The target is a bacteriocin immunity protein from Gammaproteobacteria.

Target sequence: MSRDELIKLILKIQRNEGTEEEADADIELLVNSVLDPEAVDYIFQHEWTAEFIADKIISYAPIVL

Starting binder sequence: QELSESAEIEELYNILVQSYERYKRLAEKYGLKGDSSFEKLAEYFERIVERAKNYSPEEAAKILKGVIRYFRYKIRLLKKLIQ

Backbone model:
């Protein structure tokens, strides 16, 4: 998923403009498209811009053992 | 009209409280009550309820609908972790 596609998806979730089913699908798409397990939490628990959230998700480094 | 909007807000608030209480019961049942993620969610609930009081009924309804969806996601996530 490109940075621009991620920003658009985050904005869509932040705006909460679709049907209930569409909104649930958008959240699942985000979860299935990114590695950061806190991605959805960034959207709801903070007043961050979609761009900041996207960059935070992209910079997420999973623990390598 | 205003009464109708107030009734919608009250219904959404009740749904939100029920969703939050369901999450709490699941978290307690599976020993997650002391987790920092649980405490952050509890603080968020209190903050967002207070924040919604400061908006017009239309804006408050929009906020509450989004928060209900977020708690529904958290419940789904918790159920997956339990399995």
């Amino acid at each position: 998923m490109s940075r621009d596609e991620l920003i658009k998806l985050i904005l869509k979730i932040q705006r909460n403009e679709g049907t209930e089913e569409e909104a649930d699908a958008d959240i699942e798409l985000l979860v299935n498209s990114v590695l950061d397990p806190e991605a959805v939490d960034y959207i709801f628990q903070h007043e961050w811009t979609a761009e900041f959230i996207a960059d935070k998700i992209i910079s997420y480094a999973p623990i390598v053992l | 009209q205003e009464l109708s909007e107030s009734a919608e807000i009250e219904e959404l608030y009740n749904i939100l409280v029920q969703s939050y209480e369901r999450y709490k019961r699941l978290a307690e049942k599976y020993g997650l009550k002391g987790d920092s993620s649980f405490e952050k969610l509890a603080e968020y609930f209190e903050r967002i309820v207070e924040r919604a009081k400061n908006y017009s009924p239309e804006e408050a309804a929009k906020i509450l609908k989004g928060v209900i969806r977020y708690f529904r996601y958290k419940i789904r996530l918790l159920k997956k972790l339990i399995q």

All structures here are predicted, and every statement about binding is inferred from them rather than measured.

The binder with R47N and Y70H is predicted to fall far short of the baseline, the best design so far, which at this point is the starting sequence. In the baseline, R47 on helix 2 hydrogen-bonds to the backbone of target Q45, while Y70 on helix 3 lies against target V40, D41, F44 and Q45 and hydrogen-bonds to D41 and Q45. The variant cannot be placed reliably on the target. Both new side chains are shorter, and either could be responsible.

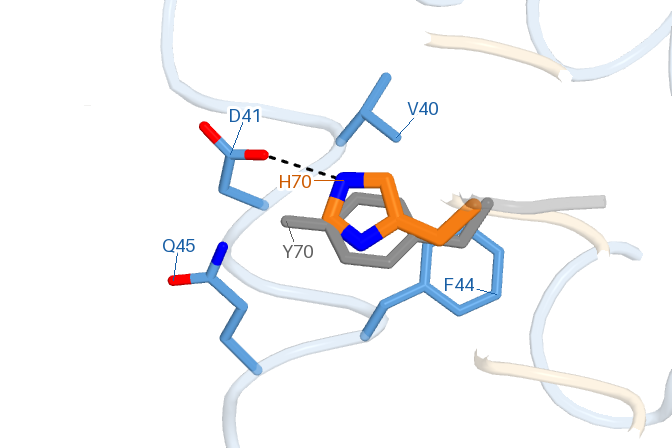
Y70H near target V40, D41, F44 and Q45, with the old side chain in gray, the new one in orange and target residues in blue. Throughout, dashed lines are the polar contacts of just the one model drawn; some don't hold up in repeat predictions, and the text doesn't count them.

Of the baseline and the R47Y variant, neither is predicted to be the better binder. The tyrosine gives up the hydrogen bond to the backbone of target Q45 and forms one with target E47. One polar contact apparently compensates for the other, and the baseline keeps R47.

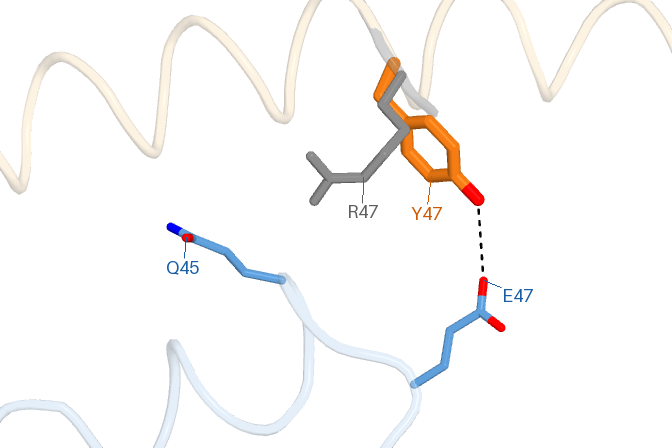
R47Y with target Q45 and E47.

Under K65Y and R72K, both on helix 3, the interface is expected to become neither stronger nor weaker. Binder position 65 only grazes target N16 as either residue. R72 forms salt bridges with target E20 and D24, whereas K72 pairs with D24 alone and rests against it. Binder R51 also loses its packing against target E47. These shifts seem to cost little overall, and neither substitution is kept.

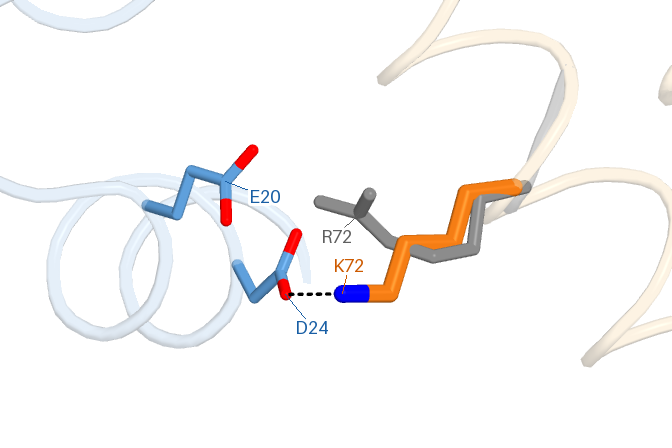
R72K with target E20 and D24.

According to the prediction, the variant with R72K and Y73F binds about as well as the baseline. Here K72 retains the salt bridges to target E20 and D24, and F73 covers target I27, V31 and V40 as the tyrosine does, although binder R51 again loses its packing against target E47. The positive charge and the aromatic ring are both conserved, which probably explains the tie. The baseline is unchanged.

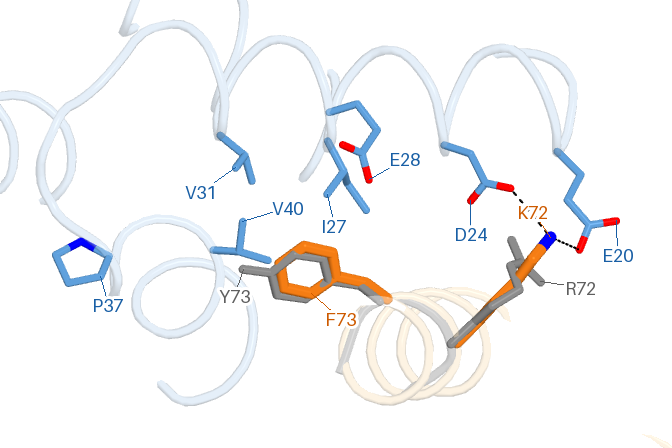
Y73F and R72K with target E20, D24, I27, V31 and V40.

The binder with Y70F is predicted to underperform the baseline. Phenylalanine keeps the ring but lacks the hydroxyl with which tyrosine can hydrogen-bond to target D41 and Q45, and the modelled binding mode becomes uncertain. As the hydroxyl is the only difference, those polar contacts appear to matter.

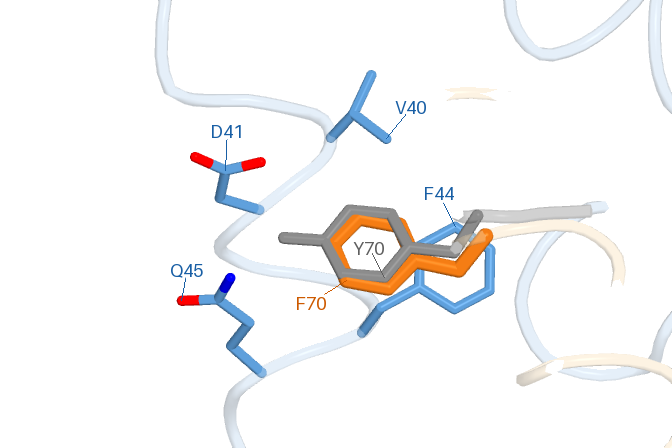
Y70F with target V40, D41, F44 and Q45.

Between the baseline and the Y70S variant, the better predicted binder is the baseline, by a wide margin. No dependable arrangement of the complex emerges. Serine has a hydroxyl, but is presumably too short to carry it to target D41 and Q45, and it has no ring to lay against target V40 and F44.

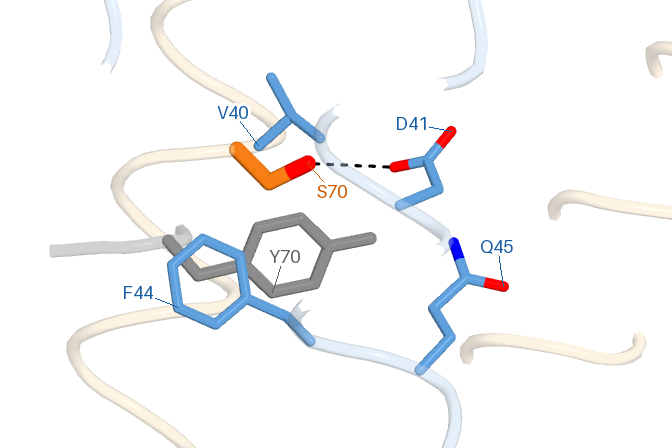
Y70S with target V40, D41, F44 and Q45.

Under Y70L, the modelled interface becomes much weaker, and the binder's position is again unresolved. Leucine is hydrophobic but offers neither a flat ring nor a hydrogen-bonding group. Taken with the smaller penalty for phenylalanine, this suggests that the ring and the hydroxyl of binder Y70 each contribute, and the tyrosine stays.

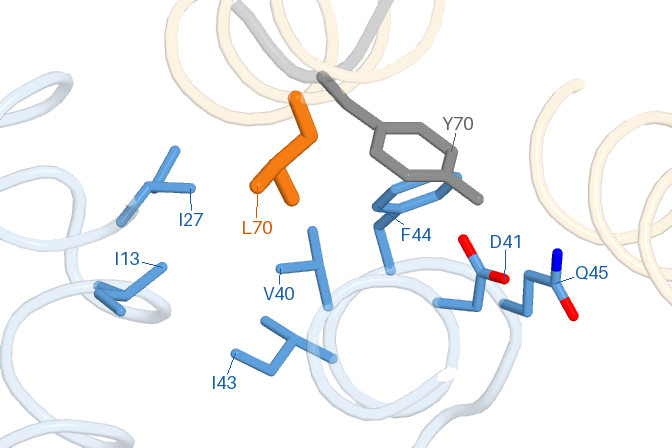
Y70L with surrounding target residues, including V40, D41, F44 and Q45.

According to the prediction, the variant with R47L and K74F binds far worse than the baseline. Its placement is unreliable, but the nonpolar side chains can reproduce neither the hydrogen bond from R47 to the backbone of target Q45 nor the salt bridge from K74, on helix 3, to target D41. Losing positive charge against an acidic surface is a plausible cause, though the two effects cannot be separated.

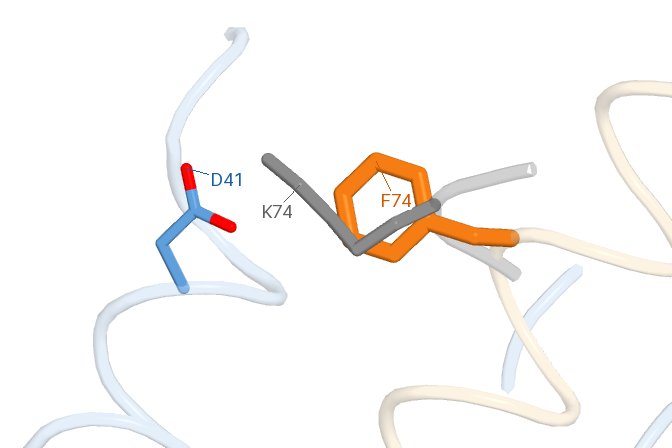
K74F with target D41.

The binder with Y44Q is expected to perform far below the baseline. Binder Y44, on helix 2, rests against target F44 and Q45 and hydrogen-bonds to the backbone of that phenylalanine. With glutamine, no credible complex is obtained. An amide can still form hydrogen bonds, so the missing aromatic surface is the likelier explanation.

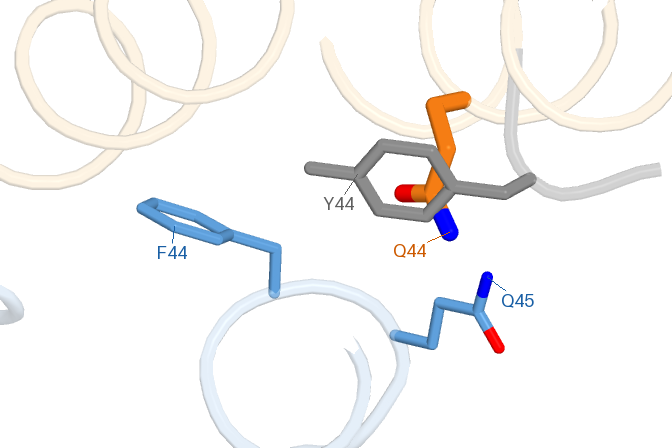
Binder Y44Q with target F44 and Q45.

Of the baseline and the variant with R51K and K62N, the better predicted binder is the variant. On helix 2, K51 preserves the salt bridge to target E47 without the arginine's packing. On helix 3, K62 only skims target R15 and N16, whereas N62 hydrogen-bonds to the backbone of R15, lies against N16 and bonds to it through both side chain and backbone. A short, neutral amide plausibly suits this spot better than a lysine beside the target's arginine, although neither substitution is tested alone. Both enter the baseline.

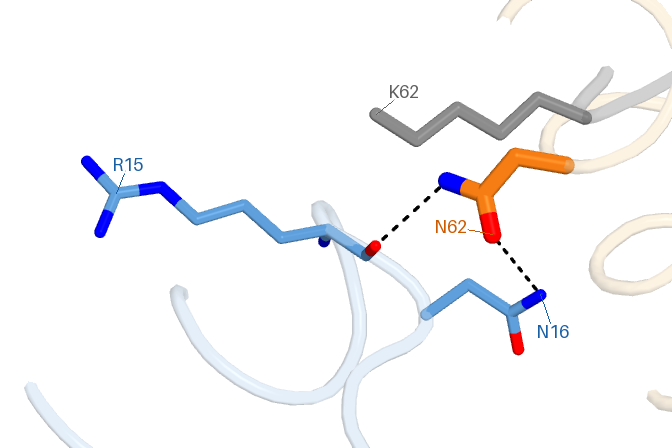
K62N with target R15 and N16.

Under N62D and K80R, the interface is predicted to stay about as strong as in the baseline. Aspartate lacks the amide's hydrogen-bond donor, and D62 retains only the bond from its own backbone to target N16. Further along helix 3, R80 forms a salt bridge with target E28, which K80 scarcely reaches, and binder R76 gains packing and a salt bridge with target D24. Gains and losses may cancel, and the variant is not carried forward.

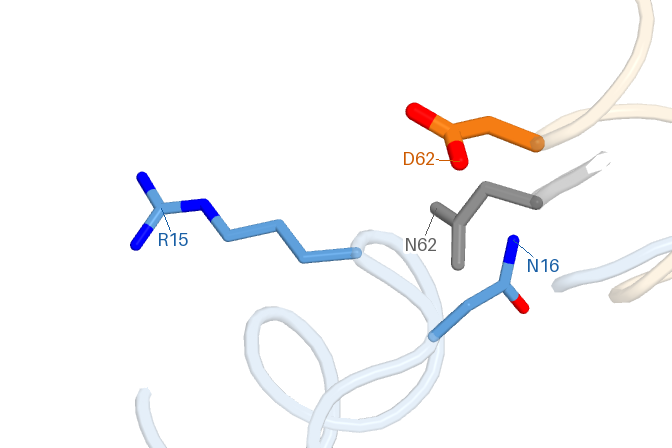
N62D with target R15 and N16.

According to the prediction, the Y73A variant binds much more weakly than the baseline. The ring of Y73 covers a hydrophobic patch formed by target I27, V31 and V40. A methyl group probably leaves most of that patch uncovered, and the binder no longer has a well-defined position on the target.

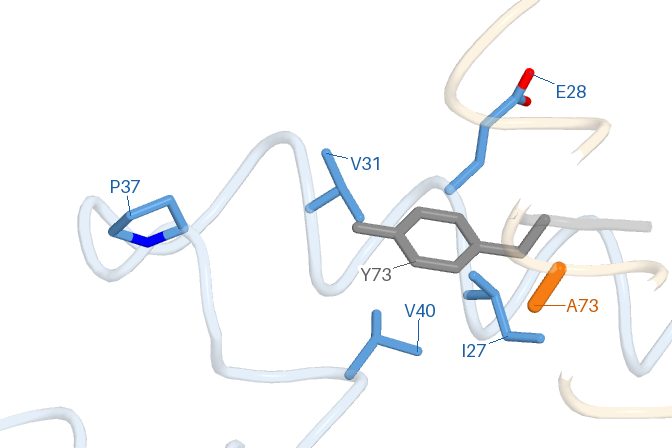
Y73A with target residues including I27, V31 and V40.

The binder with Y73F is predicted to outbind the baseline, and it becomes the new baseline. F73 contacts the same target I27, V31 and V40, so the contacts alone do not explain the gain. A ring without a hydroxyl may suit this nonpolar patch better. The earlier tie involved R72K as well and preceded the changes at binder positions 51 and 62, so any benefit may depend on context.

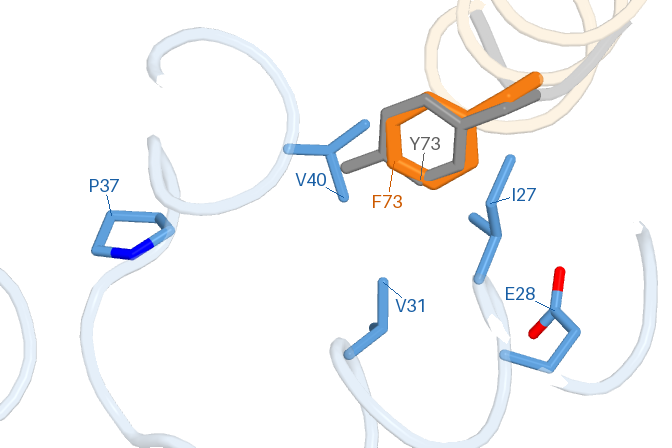
Y73F with target residues including I27, V31 and V40.

Between the baseline and the variant with R69Y and K74F, the baseline is by far the better predicted binder. In the current baseline, R69 on helix 3 hydrogen-bonds to target N16, runs along target A23, D24 and I27, and forms a salt bridge with D24, while K74 pairs with target D41. The aromatic replacements remove both charges, and no trustworthy complex results. Both variants containing K74F fare badly, but neither isolates it.

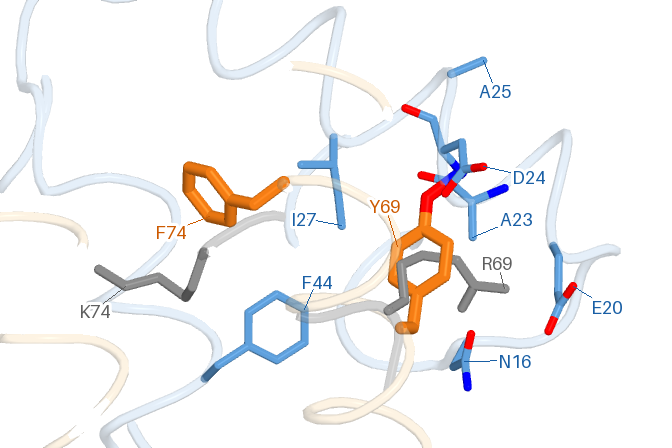
R69Y and K74F with target residues including N16, E20, A23, D24 and I27.

Under Y20W and K40R, the interface is predicted to become much stronger, and both substitutions join the baseline. Binder position 20, on helix 1, makes no persistent contact with the target as either residue. On helix 2, K40 only brushes target Q45, whereas R40 forms a salt bridge with E38 in a target loop. The backbone hydrogen bond from binder N62 to target N16, which had lapsed in the preceding baseline, also returns. The new ion pair is the most visible explanation, but an indirect contribution from W20 cannot be excluded.

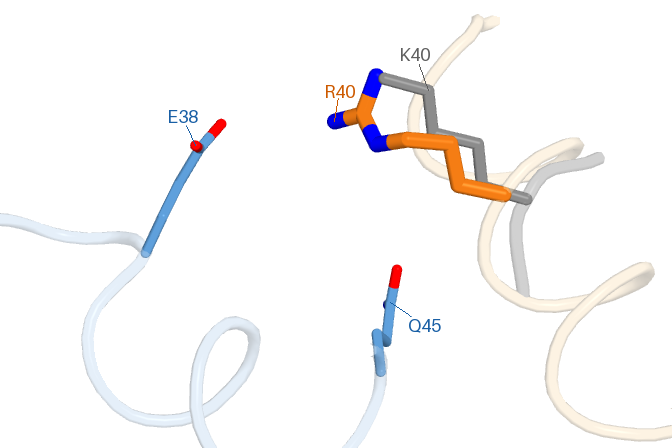
Binder K40R with target E38 and Q45.

According to the prediction, the variant with K65H and R69K binds far worse than the baseline. Binder position 65 stays marginal to target N16 and E20. K69 keeps the hydrogen bond to target N16 and the contact with A23, but loses the arginine's salt bridges to E20 and D24 and its packing against D24 and I27. Binder N62 also loses its backbone-mediated bonds to target R15 and N16. Arginine's longer reach and broad guanidinium group seem to matter beyond charge, though H65 may share responsibility.

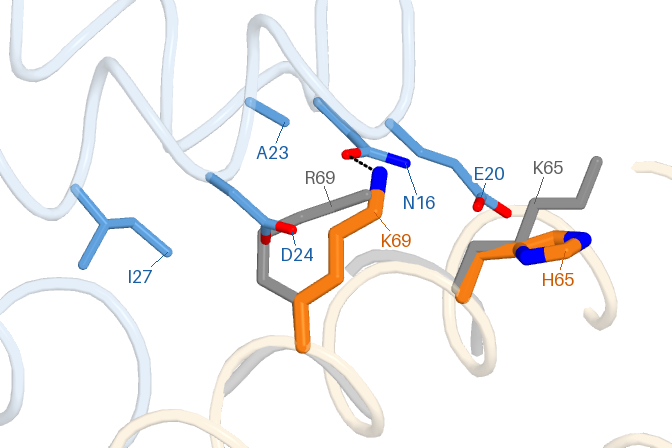
R69K and K65H with target N16, E20, A23, D24 and I27.

The binder with L41Y and N62S is predicted to trail the baseline by a large margin. Binder L41, on helix 2, hardly meets target Q45, whereas Y41 lies against target F44 and Q45 and hydrogen-bonds to the backbone of F44. However, binder Y44 loses its packing on those same residues, suggesting that the tyrosines compete, and binder R40 loses target E38. S62 gives up the asparagine's hydrogen bonds to target R15 and N16. New contacts from binder R69, R72 and R76 to target N16, E20 and D24, respectively, apparently do not compensate.

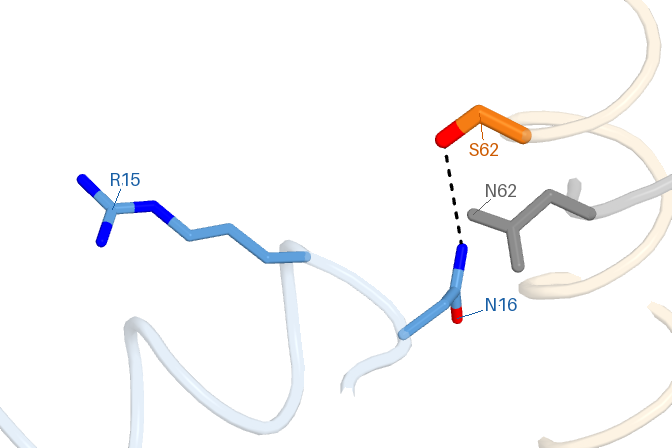
N62S with target R15 and N16.

Of the baseline and the variant with Y44Q and K51T, the baseline is expected to bind far better. The variant has no reliable placement. It lacks the ring that meets target F44 and Q45, and threonine cannot replace the salt bridge from K51 to target E47. Y44Q alone already carries a large predicted penalty in the starting design, so the cost of K51T is unclear.

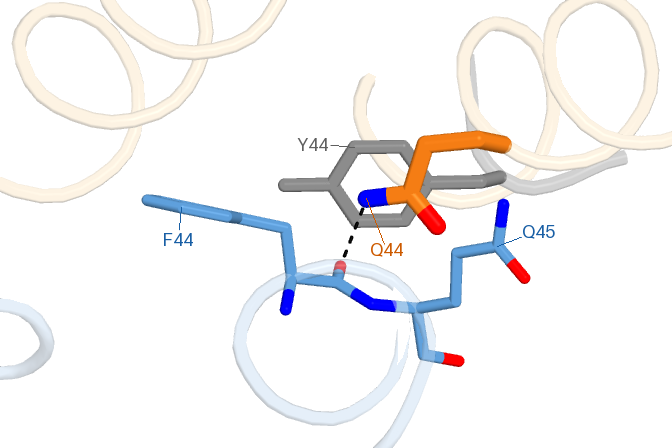
Binder Y44Q with target F44 and Q45.

The best design overall carries Y20W, K40R, R51K, K62N and Y73F. It is predicted to bind far better than the starting design, with a confidently modelled interface.

Final binder sequence: QELSESAEIEELYNILVQSWERYKRLAEKYGLKGDSSFERLAEYFERIVEKAKNYSPEEAANILKGVIRYFRFKIRLLKKLIQ

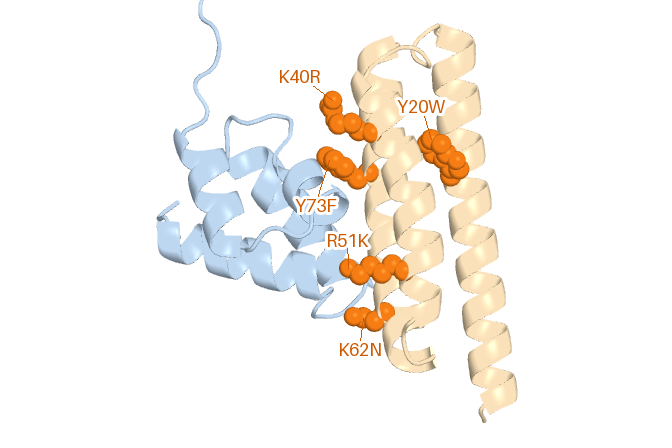
The final complex, with the target in pale blue, the binder in pale orange and side chains that differ from the start as orange spheres.

For this target, the predictions favor an aromatic center bordered by basic and polar side chains. Binder position 70 is best as tyrosine, with its ring against target V40 and F44 and hydrogen bonds to D41 and Q45. Position 73 calls for a ring over target I27, V31 and V40, with phenylalanine preferred in the later background, and position 44 favors tyrosine against target F44 and Q45.

Around this center, the favored design pairs binder R69 with target E20 and D24, R40 with E38, K51 with E47, K74 with D41 and R76 with E28. The amide of binder N62 engages target R15 and N16, while binder position 47 accepts arginine or tyrosine as a hydrogen-bond donor. Support for these peripheral choices is less direct, since most change only in combination and R76 is never varied.

The predictions argue against removing the rings at binder positions 44, 70 and 73 or the hydroxyl at 70. More tentatively, they disfavor replacing the basic residues at 69 and 74 with aromatics, shortening R69 to lysine or N62 to serine, and adding a bulky residue at 41 that displaces Y44.